Minibinder design against a bacterial DUF4406 domain-containing protein

The binder covers a surface formed by two stretches of a bacterial DUF4406 domain-containing protein. One is a loop rich in basic residues that runs into a helix with an exposed tyrosine. The other is a short polar loop between helices that also present aromatic and aliphatic side chains. The structures and binding changes described here all come from computational prediction, and none has been measured.

Target sequence: MAKVIYVAGKFRAKTAYGIHLNVLKAEAKALELWRDGWVVICPHLNTANFQGELPDEVWLEGTMEMLRRCDAIYMTEGYEQSEGSMAELEEAKRLGLEIIFE

Starting binder, 93 residues: LLAELERQAEQANARQLRVVARFLNDLGARLERERGGRFIDPDAPDDAFPDDASPEEALSFARIELRRVFRLSSPEEQERHARSLERKIEAAR

Predicted complex (target, then binder):
Amino acid sequence: MAKVIYVAGKFRAKTAYGIHLNVLKAEAKALELWRDGWVVICPHLNTANFQGELPDEVWLEGTMEMLRRCDAIYMTEGYEQSEGSMAELEEAKRLGLEIIFE
Amino acid sequence: LLAELERQAEQANARQLRVVARFLNDLGARLERERGGRFIDPDAPDDAFPDDASPEEALSFARIELRRVFRLSSPEEQERHARSLERKIEAAR
């Protein structure tokens, strides 16, 4: 049975372009993980460009639910600077998910 | 209207694309702030749009952000945005 991995990394930035760059970094890592044989959930790609359509909580709570359905979490470089990624790491620890660091 | 602007951006030169991308970067952040969104963080490290972005990078960002800006905008606002963009493209000719 294939294992499912969640890509965690920062999203917030000072500008829309900064958010765009964060999405591109997550995209690149997602592709690497697919090539390594994982089934990949990349929340950056799932909700990219939807910011502003609904309250922020919808995206934050929805992506946390995606994580809970995964087998592993991949912590991208710089995750320590992201409150959202740190919260996801703590939830992954609570659930006993496999944790992989970049 | 959106499809027309996308076509114009695809035909724009490198200088015009950077002007468009910078305009959309500022407008997109402003619209998100007005709607109470918090993913744009004014206290984050400066990541201003790079002066030397390739035309390909500028176009890729501009297409994505234009669609977002339009989705967040009313039909009247979309027309206003389009006129502003067309003026910026023409001025950077």

In the starting model, a long binder loop lays Phe39 against a largely hydrophobic patch that includes target Phe11, Trp59 and Leu60, while Phe49 and Pro50 from the same loop meet target Tyr17. The binder's second and third helices reach the target backbone around Ala16 and Tyr17 and from Asn49 to Gly52. Each trial makes one or more replacements in the baseline, the best design up to that point, and is compared with it.

Trial 1. Going by the prediction, p.Asp46Ser + p.Asp47Leu probably leaves the binder holding the target far less tightly. Both aspartates sit in the binder's long loop and only graze the target, Asp46 at Lys14 and Asp47 around Ala13 to Gly18. The variant has no reliable docked structure, so its contacts cannot be read. Removing negative charge beside a basic target loop is a plausible cause, though the two replacements cannot be separated. The starting design remains the baseline.

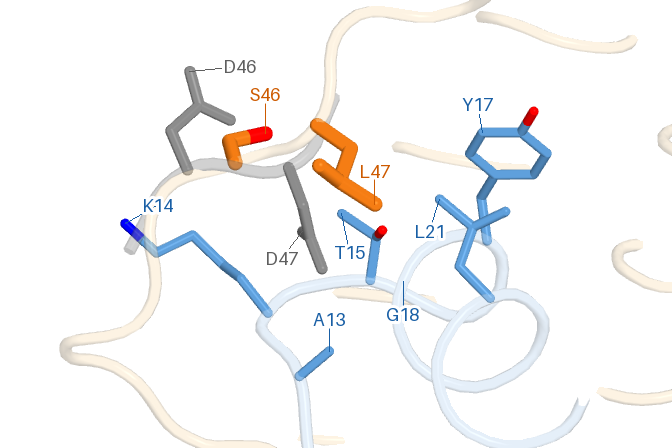
Binder p.Asp46Ser + p.Asp47Leu near target Ala13, Lys14, Thr15 and Gly18, with old side chains in gray, new ones in orange and target residues in blue. The close-ups each come from a single predicted structure, whose polar contacts are dashed; the description keeps to bonds found in a majority of the models.

Trial 2. Predicted engagement of the target by the p.Arg33Glu + p.Arg35Glu variant wanes sharply. In the baseline's second helix, Arg33 has no lasting contact with the target, while Arg35 hydrogen-bonds to the backbone of target Gly52. The variant cannot be placed on the target with confidence. Glutamate cannot donate that bond and may be repelled by nearby target Glu53, but the charge reversal at position 33 could also contribute. Neither replacement is kept.

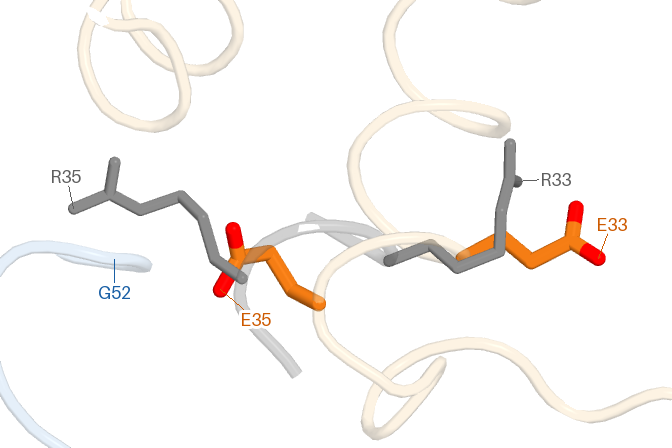
Binder p.Arg33Glu + p.Arg35Glu, with target Gly52.

Trial 3. In the p.Ser60Asp variant, computed recognition of the target is about equal to that of the baseline. Binder position 60 lies in the third helix, at the edge of the interface, and serine and aspartate alike only brush target His20. The added carboxylate finds no firm partner, and the baseline stays as it is.

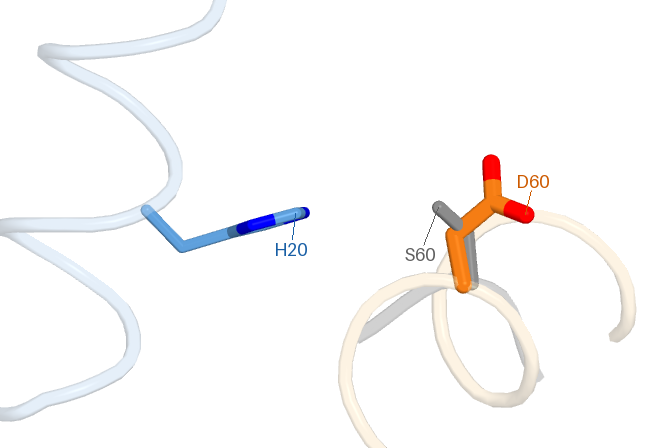
Binder p.Ser60Asp beside target His20.

Trial 4. The expectation is that p.Arg83Ala leaves binding essentially unchanged. Neither side chain makes steady contact with the target from this position in the binder's fourth helix. Elsewhere, binder Glu32 takes over from Phe39 in packing against target Gln51, binder Ala44 leaves target Ala13, and binder Arg35 loses its hydrogen bond to target Gly52. Individual contacts can evidently come and go between models with little net effect. The replacement is not adopted.

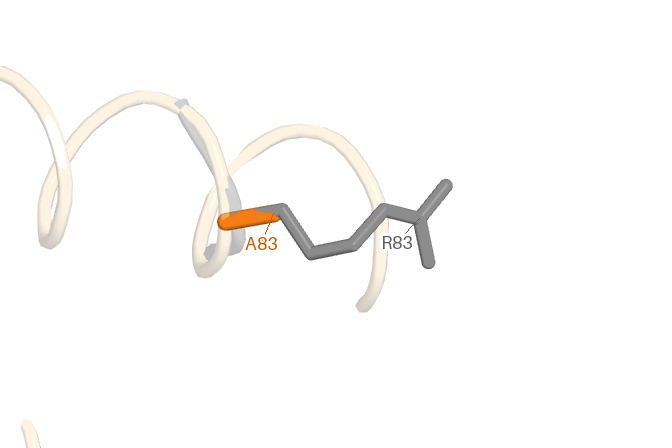
Binder p.Arg83Ala, with no target residue close enough to be drawn.

Trial 5. Comparing p.His81Arg with the baseline, the advantage in predicted binding goes to the variant. This position is also in the binder's fourth helix, and neither histidine nor arginine holds a contact with the target. The one gain is elsewhere, where binder Asp47 packs against target Lys14. Arginine generally suits a helix better than histidine, so an indirect effect on the fold is possible, but the contacts offer no clear explanation. Arg81 enters the baseline.

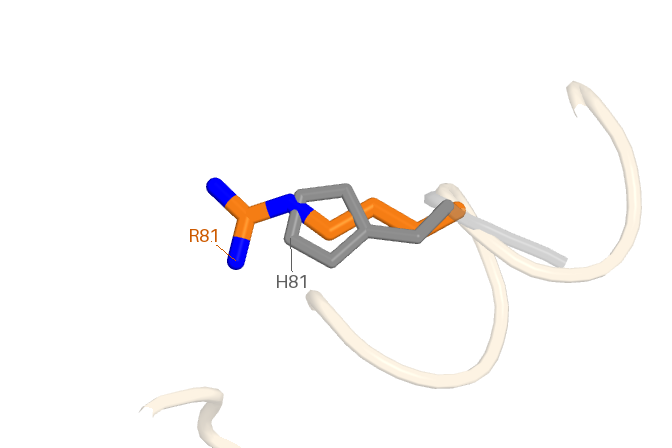
Binder p.His81Arg, with no target residue within drawing range.

Trial 6. Now on the Arg81 baseline, p.Ser60Asp probably leaves the binder holding the target more tightly, according to the model. As in trial 3, the side chain only brushes target His20, and the differences lie in the binder's long loop. The backbone of binder Ala48 hydrogen-bonds to target Thr15, binder Phe49 moves from target Tyr17 to Thr15, and binder Ala53 settles against Tyr17. Binder Asp47 lets go of target Lys14. Since the same replacement was neutral before, the gain seems to depend on the background or on how the loop settles. Asp60 is carried forward.

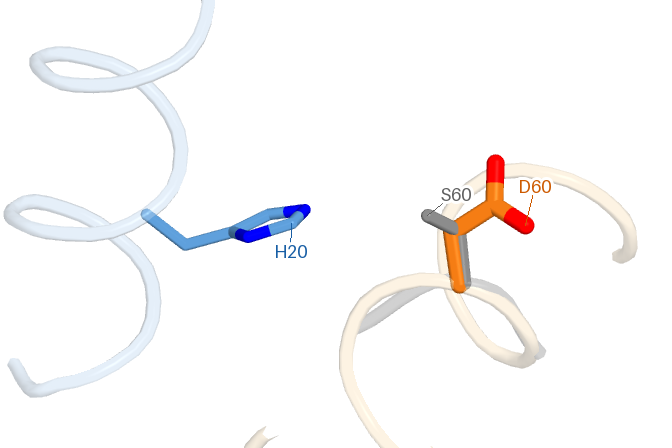
Binder p.Ser60Asp and the neighbouring target His20.

Trial 7. Modelled engagement of the target by the p.Arg35Gln variant wanes. Binder Arg35 both packs against target Gly52 and hydrogen-bonds to its backbone, whereas glutamine retains only the packing. Arginine's reach and its positive charge near target Glu53 may both matter, as trial 4 suggests that the hydrogen bond alone is not the whole story. The baseline keeps Arg35.

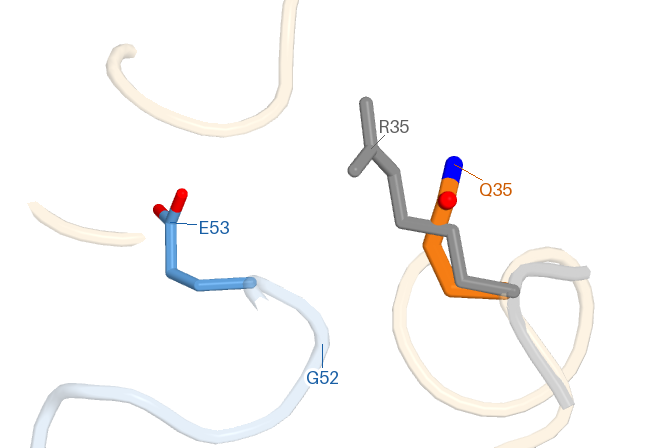
Binder p.Arg35Gln beside target Gly52 and Glu53.

Trial 8. In the p.Asn25His + p.Leu72Ile variant, predicted recognition of the target is far poorer than in the baseline. Asn25, in the binder's second helix, hydrogen-bonds to the backbone of target Ala16 and Tyr17, and Leu72, in the third, rests on target Gly52 and Glu53. No trustworthy complex emerges for the variant. A bulkier ring may not fit where the small amide does, and isoleucine branches closer to the backbone than leucine, so either could be responsible. Both are dropped.

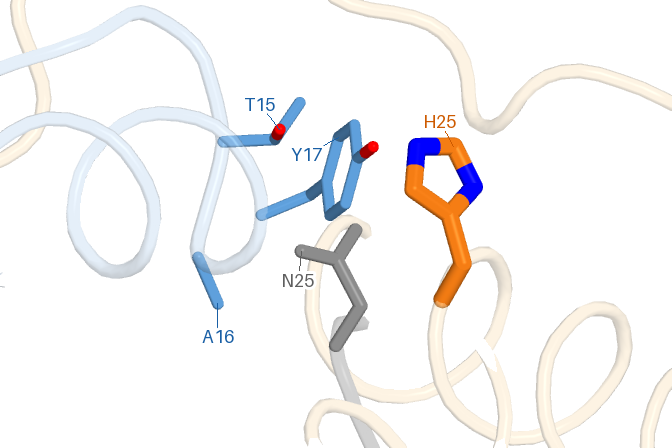
Binder p.Asn25His near target Thr15, Ala16 and Tyr17.

Trial 9. The prediction is that p.Pro50Asp greatly weakens binding. In the binder's long loop, Pro50 lies against target Tyr17, while aspartate makes no steady contact. Binder Phe49 returns to Tyr17, but it and binder Ala48 both lose hold of target Thr15, and binder Glu32 leaves target Gln51. Proline likely serves twice here, offering a nonpolar ring to the tyrosine and stiffening the loop, and aspartate does neither. Pro50 stays.

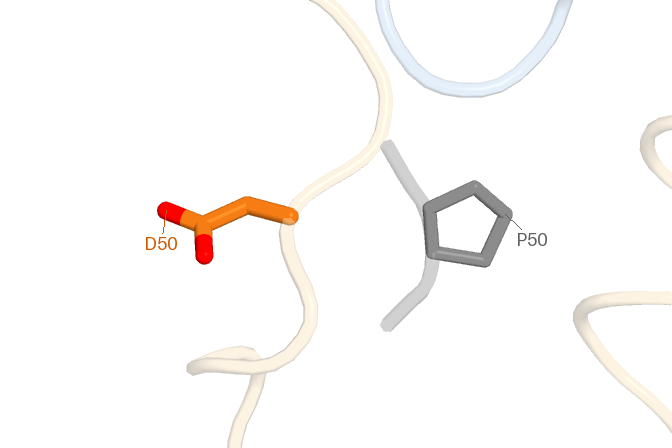
Binder p.Pro50Asp, with the old binder laid onto the new pose and no target residue near enough to be drawn.

Trial 10. Between p.Arg35Gly + p.Phe61Trp and the baseline, computed binding favors the baseline by a wide margin. Glycine gives up all of binder Arg35's contact with target Gly52. In the binder's third helix, Phe61 fits against target Ala16, Tyr17 and His20, but tryptophan packs only against Tyr17. The loop's contacts with target Thr15 also disappear. The larger ring may be a poor fit and glycine may loosen the second helix, but their shares of the loss are unknown. Neither is retained.

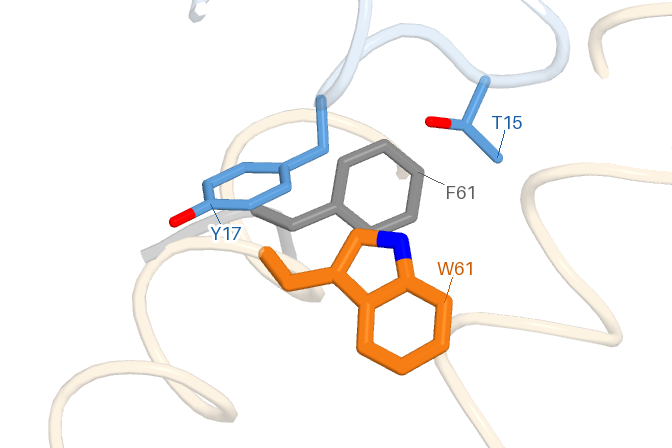
Binder p.Phe61Trp near target Thr15 and Tyr17, with the old binder laid onto the new pose.

Trial 11. In the model, p.Arg38Tyr + p.Glu65Val probably leaves the binder holding the target much less tightly. Binder loop position 38 hydrogen-bonds through its backbone to target Arg12 and Asp56 with either side chain. Tyrosine adds packing against target Asp56, Trp59 and Leu60, while binder Phe39 loses its own against Asp56 and Leu60. At position 65 in the binder's third helix, both residues only skim target Ala16. Tyrosine may be crowding Phe39 out of its site, though valine, a poor helix former, could also be costly. New contacts with target Arg12, Thr15 and Tyr17 do not compensate, and the baseline stands.

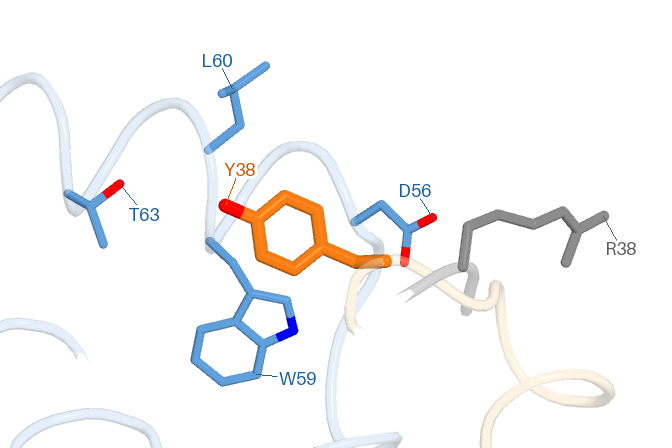
Binder p.Arg38Tyr beside target Asp56, Trp59 and Leu60.

Trial 12. Predicted engagement of the target by the p.Ala53Ile + p.Glu57Asp variant intensifies. Binder loop position 53 packs against target Tyr17 before and after, and position 57, in the third helix, stays at the fringe of the same ring. The loop trades its Ala48 and Phe49 contacts with target Thr15 for new polar ones. Binder Asp46 forms a salt bridge with target Lys10 and hydrogen-bonds to the backbone of target Lys14, and the backbone of binder Ala44 also bonds to Lys14. Isoleucine's larger nonpolar surface may suit the tyrosine, but the credit belongs to the pair, and both join the baseline.

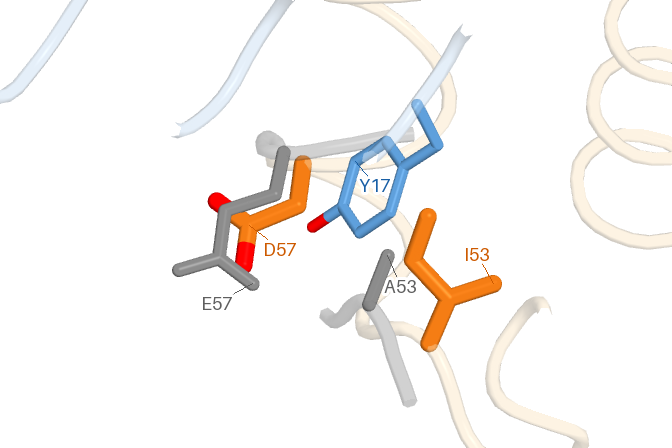
Binder p.Ala53Ile + p.Glu57Asp around target Tyr17.

Trial 13. In the p.Asn25Gln + p.Pro42Glu variant, modelled recognition of the target falls far below that of the baseline. Binder Gln25 keeps the backbone hydrogen bond to target Tyr17 but loses the one to Ala16, instead bonding to and packing against target Thr15. Binder loop position 42 only grazes target Lys14 in either form. Binder Ala44 and Asp46 lose their hydrogen bonds to Lys14, while binder Ile64 gains packing against target Asn49. The longer amide may overshoot its site, or the loop may need its proline. Neither replacement is kept.

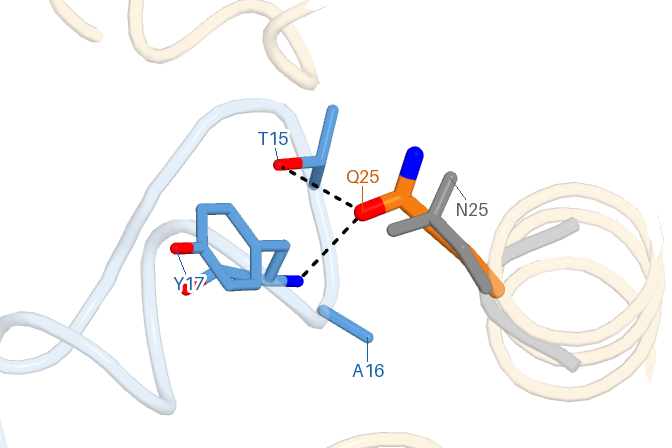
Binder p.Asn25Gln next to target Thr15, Ala16 and Tyr17.

Trial 14. The expectation is that p.Asn25Gln + p.Ile64Thr greatly weakens binding. Binder Gln25 again exchanges target Ala16 for Thr15. Position 64, in the binder's third helix, lies lightly against target His20 and Asn49 as either isoleucine or threonine. Binder Asp41 gains packing with target Arg12 and binder Asp60 a hydrogen bond to His20, but binder Ala44 loses its bond to target Lys14. The repeated loss casts suspicion on Gln25, although it is never tested alone. The baseline is unchanged.

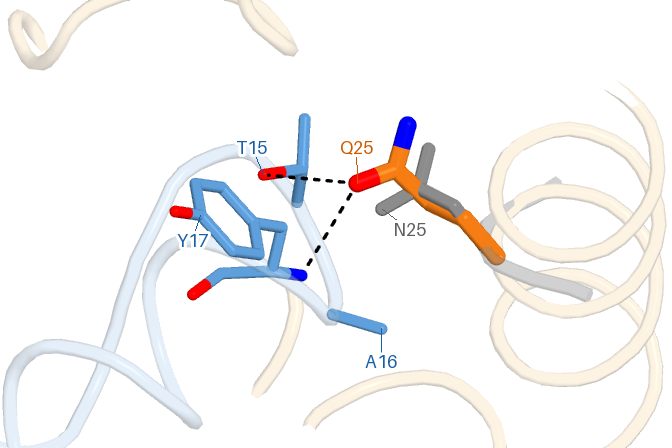
Binder p.Asn25Gln, with target Thr15, Ala16 and Tyr17.

Trial 15. Set against the baseline, p.Arg68Thr is at a disadvantage in predicted binding. From the binder's third helix, Arg68 lies along target Asn49 and hydrogen-bonds to the backbone of target Gln51. Threonine hardly reaches either and is presumably too short for the job. Binder Asp46 gains packing with target Lys14 but loses its salt bridge to target Lys10, and the bond from binder Ala44 to Lys14 also goes. Arg68 is retained.

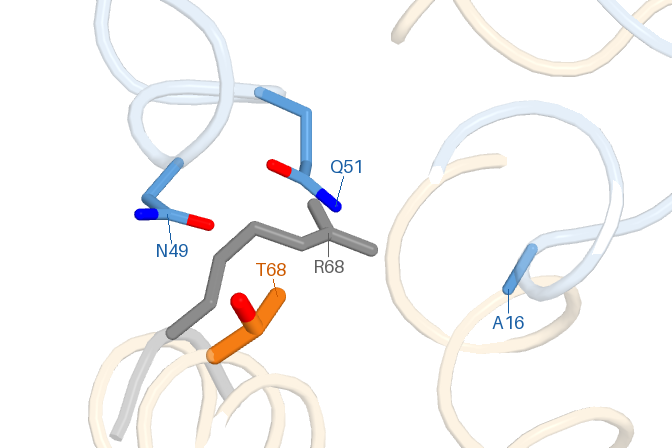
Binder p.Arg68Thr near target Ala16, Asn49 and Gln51.

Trial 16. As modelled, p.Ala48Trp + p.Ile53Leu probably leaves the binder holding the target less tightly. Binder Ala48 lightly touches target Lys14 and Thr15, whereas tryptophan finds no steady partner. Leucine at binder position 53 packs against target Tyr17, as isoleucine does, and binder Ala44 loses its hydrogen bond to Lys14. The bulky ring may unsettle the loop without adding to the interface, but a poorer fit of leucine is not excluded. Both replacements are set aside.

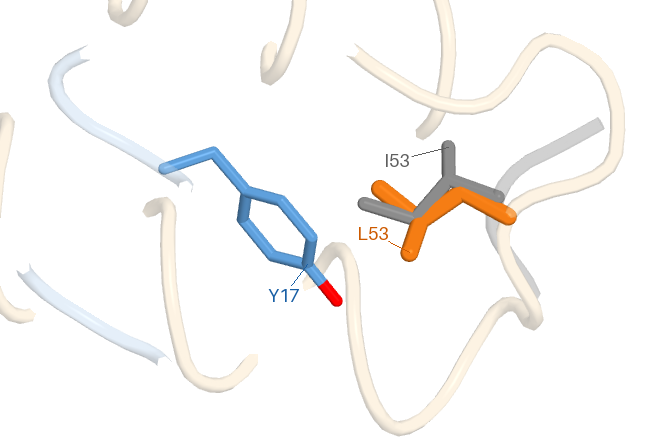
Binder p.Ile53Leu against target Tyr17.

Trial 17. Computed engagement of the target by the p.Arg35Pro variant wanes steeply. Proline loses both the hydrogen bond and the packing between binder Arg35 and target Gly52. In the adjoining loop, binder Phe39 loses its backbone bond to target Ala13, and binder Ile40 leaves target Ala16 and touches Lys14. Proline probably distorts the second helix as well as removing arginine's reach, which would explain why it fares worse than glutamine. Arg35 stays.

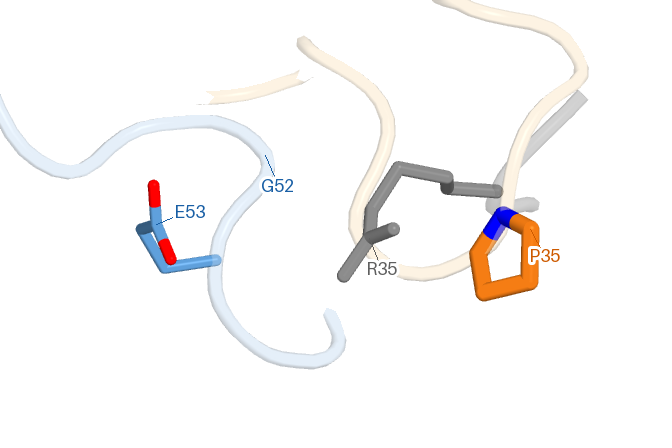
Binder p.Arg35Pro near target Gly52 and Glu53.

Trial 18. In the p.Asp41Leu variant, predicted recognition of the target is much poorer than in the baseline. Binder Asp41 makes a backbone-to-backbone hydrogen bond with target Ala13, while Leu41 has no steady contact. The binder shifts on the target, pulling its Arg35 off target Gly52 and its Ile40 off target Ala16. Leucine has the same backbone groups, so the aspartate side chain likely helps hold the loop in shape, as aspartates often do in turns. The replacement is not adopted.

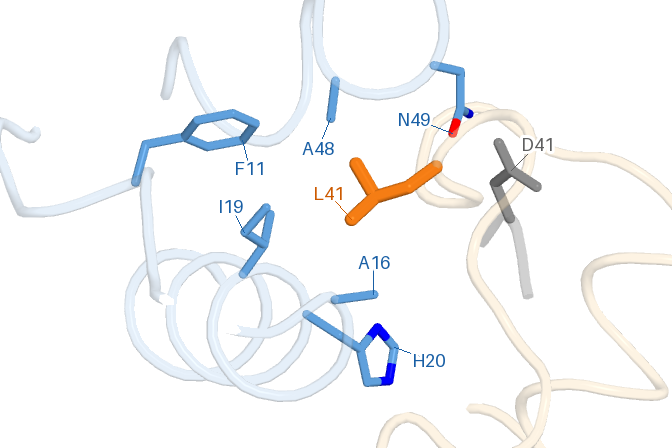
Binder p.Asp41Leu with target Phe11, Ala16, Ile19, His20 and Asn49, the old binder laid onto the new pose.

The best design overall comes from trial 12 and carries p.Ala53Ile + p.Glu57Asp + p.Ser60Asp + p.His81Arg. It is predicted to bind far better than the starting design, and its interface is modelled with confidence.

Final binder: LLAELERQAEQANARQLRVVARFLNDLGARLERERGGRFIDPDAPDDAFPDDISPEDALDFARIELRRVFRLSSPEEQERRARSLERKIEAAR

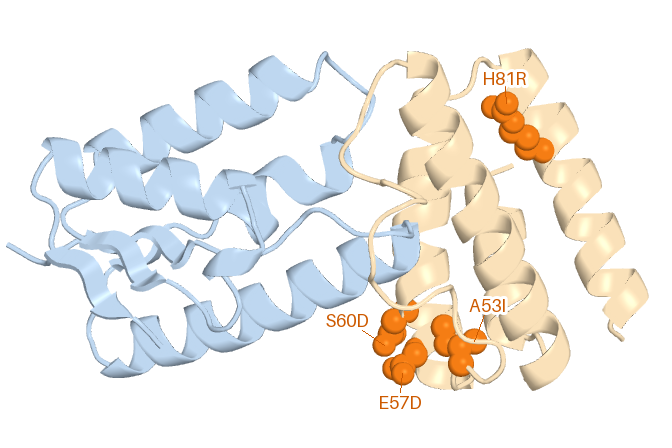
The whole final complex, with the target in pale blue, the binder in pale orange and the side chains that differ from the start as orange spheres.

For this target, the predictions favor a binder loop that keeps its shape along the target's basic loop. Binder Phe39 and Asp41 pair with the backbone of target Ala13, Ala44 bonds to target Lys14, and an acidic side chain at binder position 46 meets target Lys10. The aromatic ring of binder Phe39 covers target Phe11 and Leu60, and binder Ile40 fills in against target Thr15, Ala16 and Ile19. Target Tyr17 is best served by nonpolar neighbours, here binder Phe49, Pro50, Ile53 and Phe61, with the short amide of binder Asn25 bonding to the backbone at Ala16 and Tyr17.

Along target Asn49 to Glu53, the models favor long, positively charged hydrogen-bond donors at binder positions 35 and 68. Binder Arg71, which forms a salt bridge with target Glu53, fits that pattern but is never varied, and binder Leu72 packs alongside it. The predictions argue most directly against shortening Arg35 or Arg68, putting proline in the second helix at position 35, introducing aspartate at position 50, or exchanging Asp41 for leucine. On the weaker evidence of paired replacements, they also discourage larger side chains at binder positions 25, 38, 48 and 61, and removing the loop's negative charge at 46 and 47.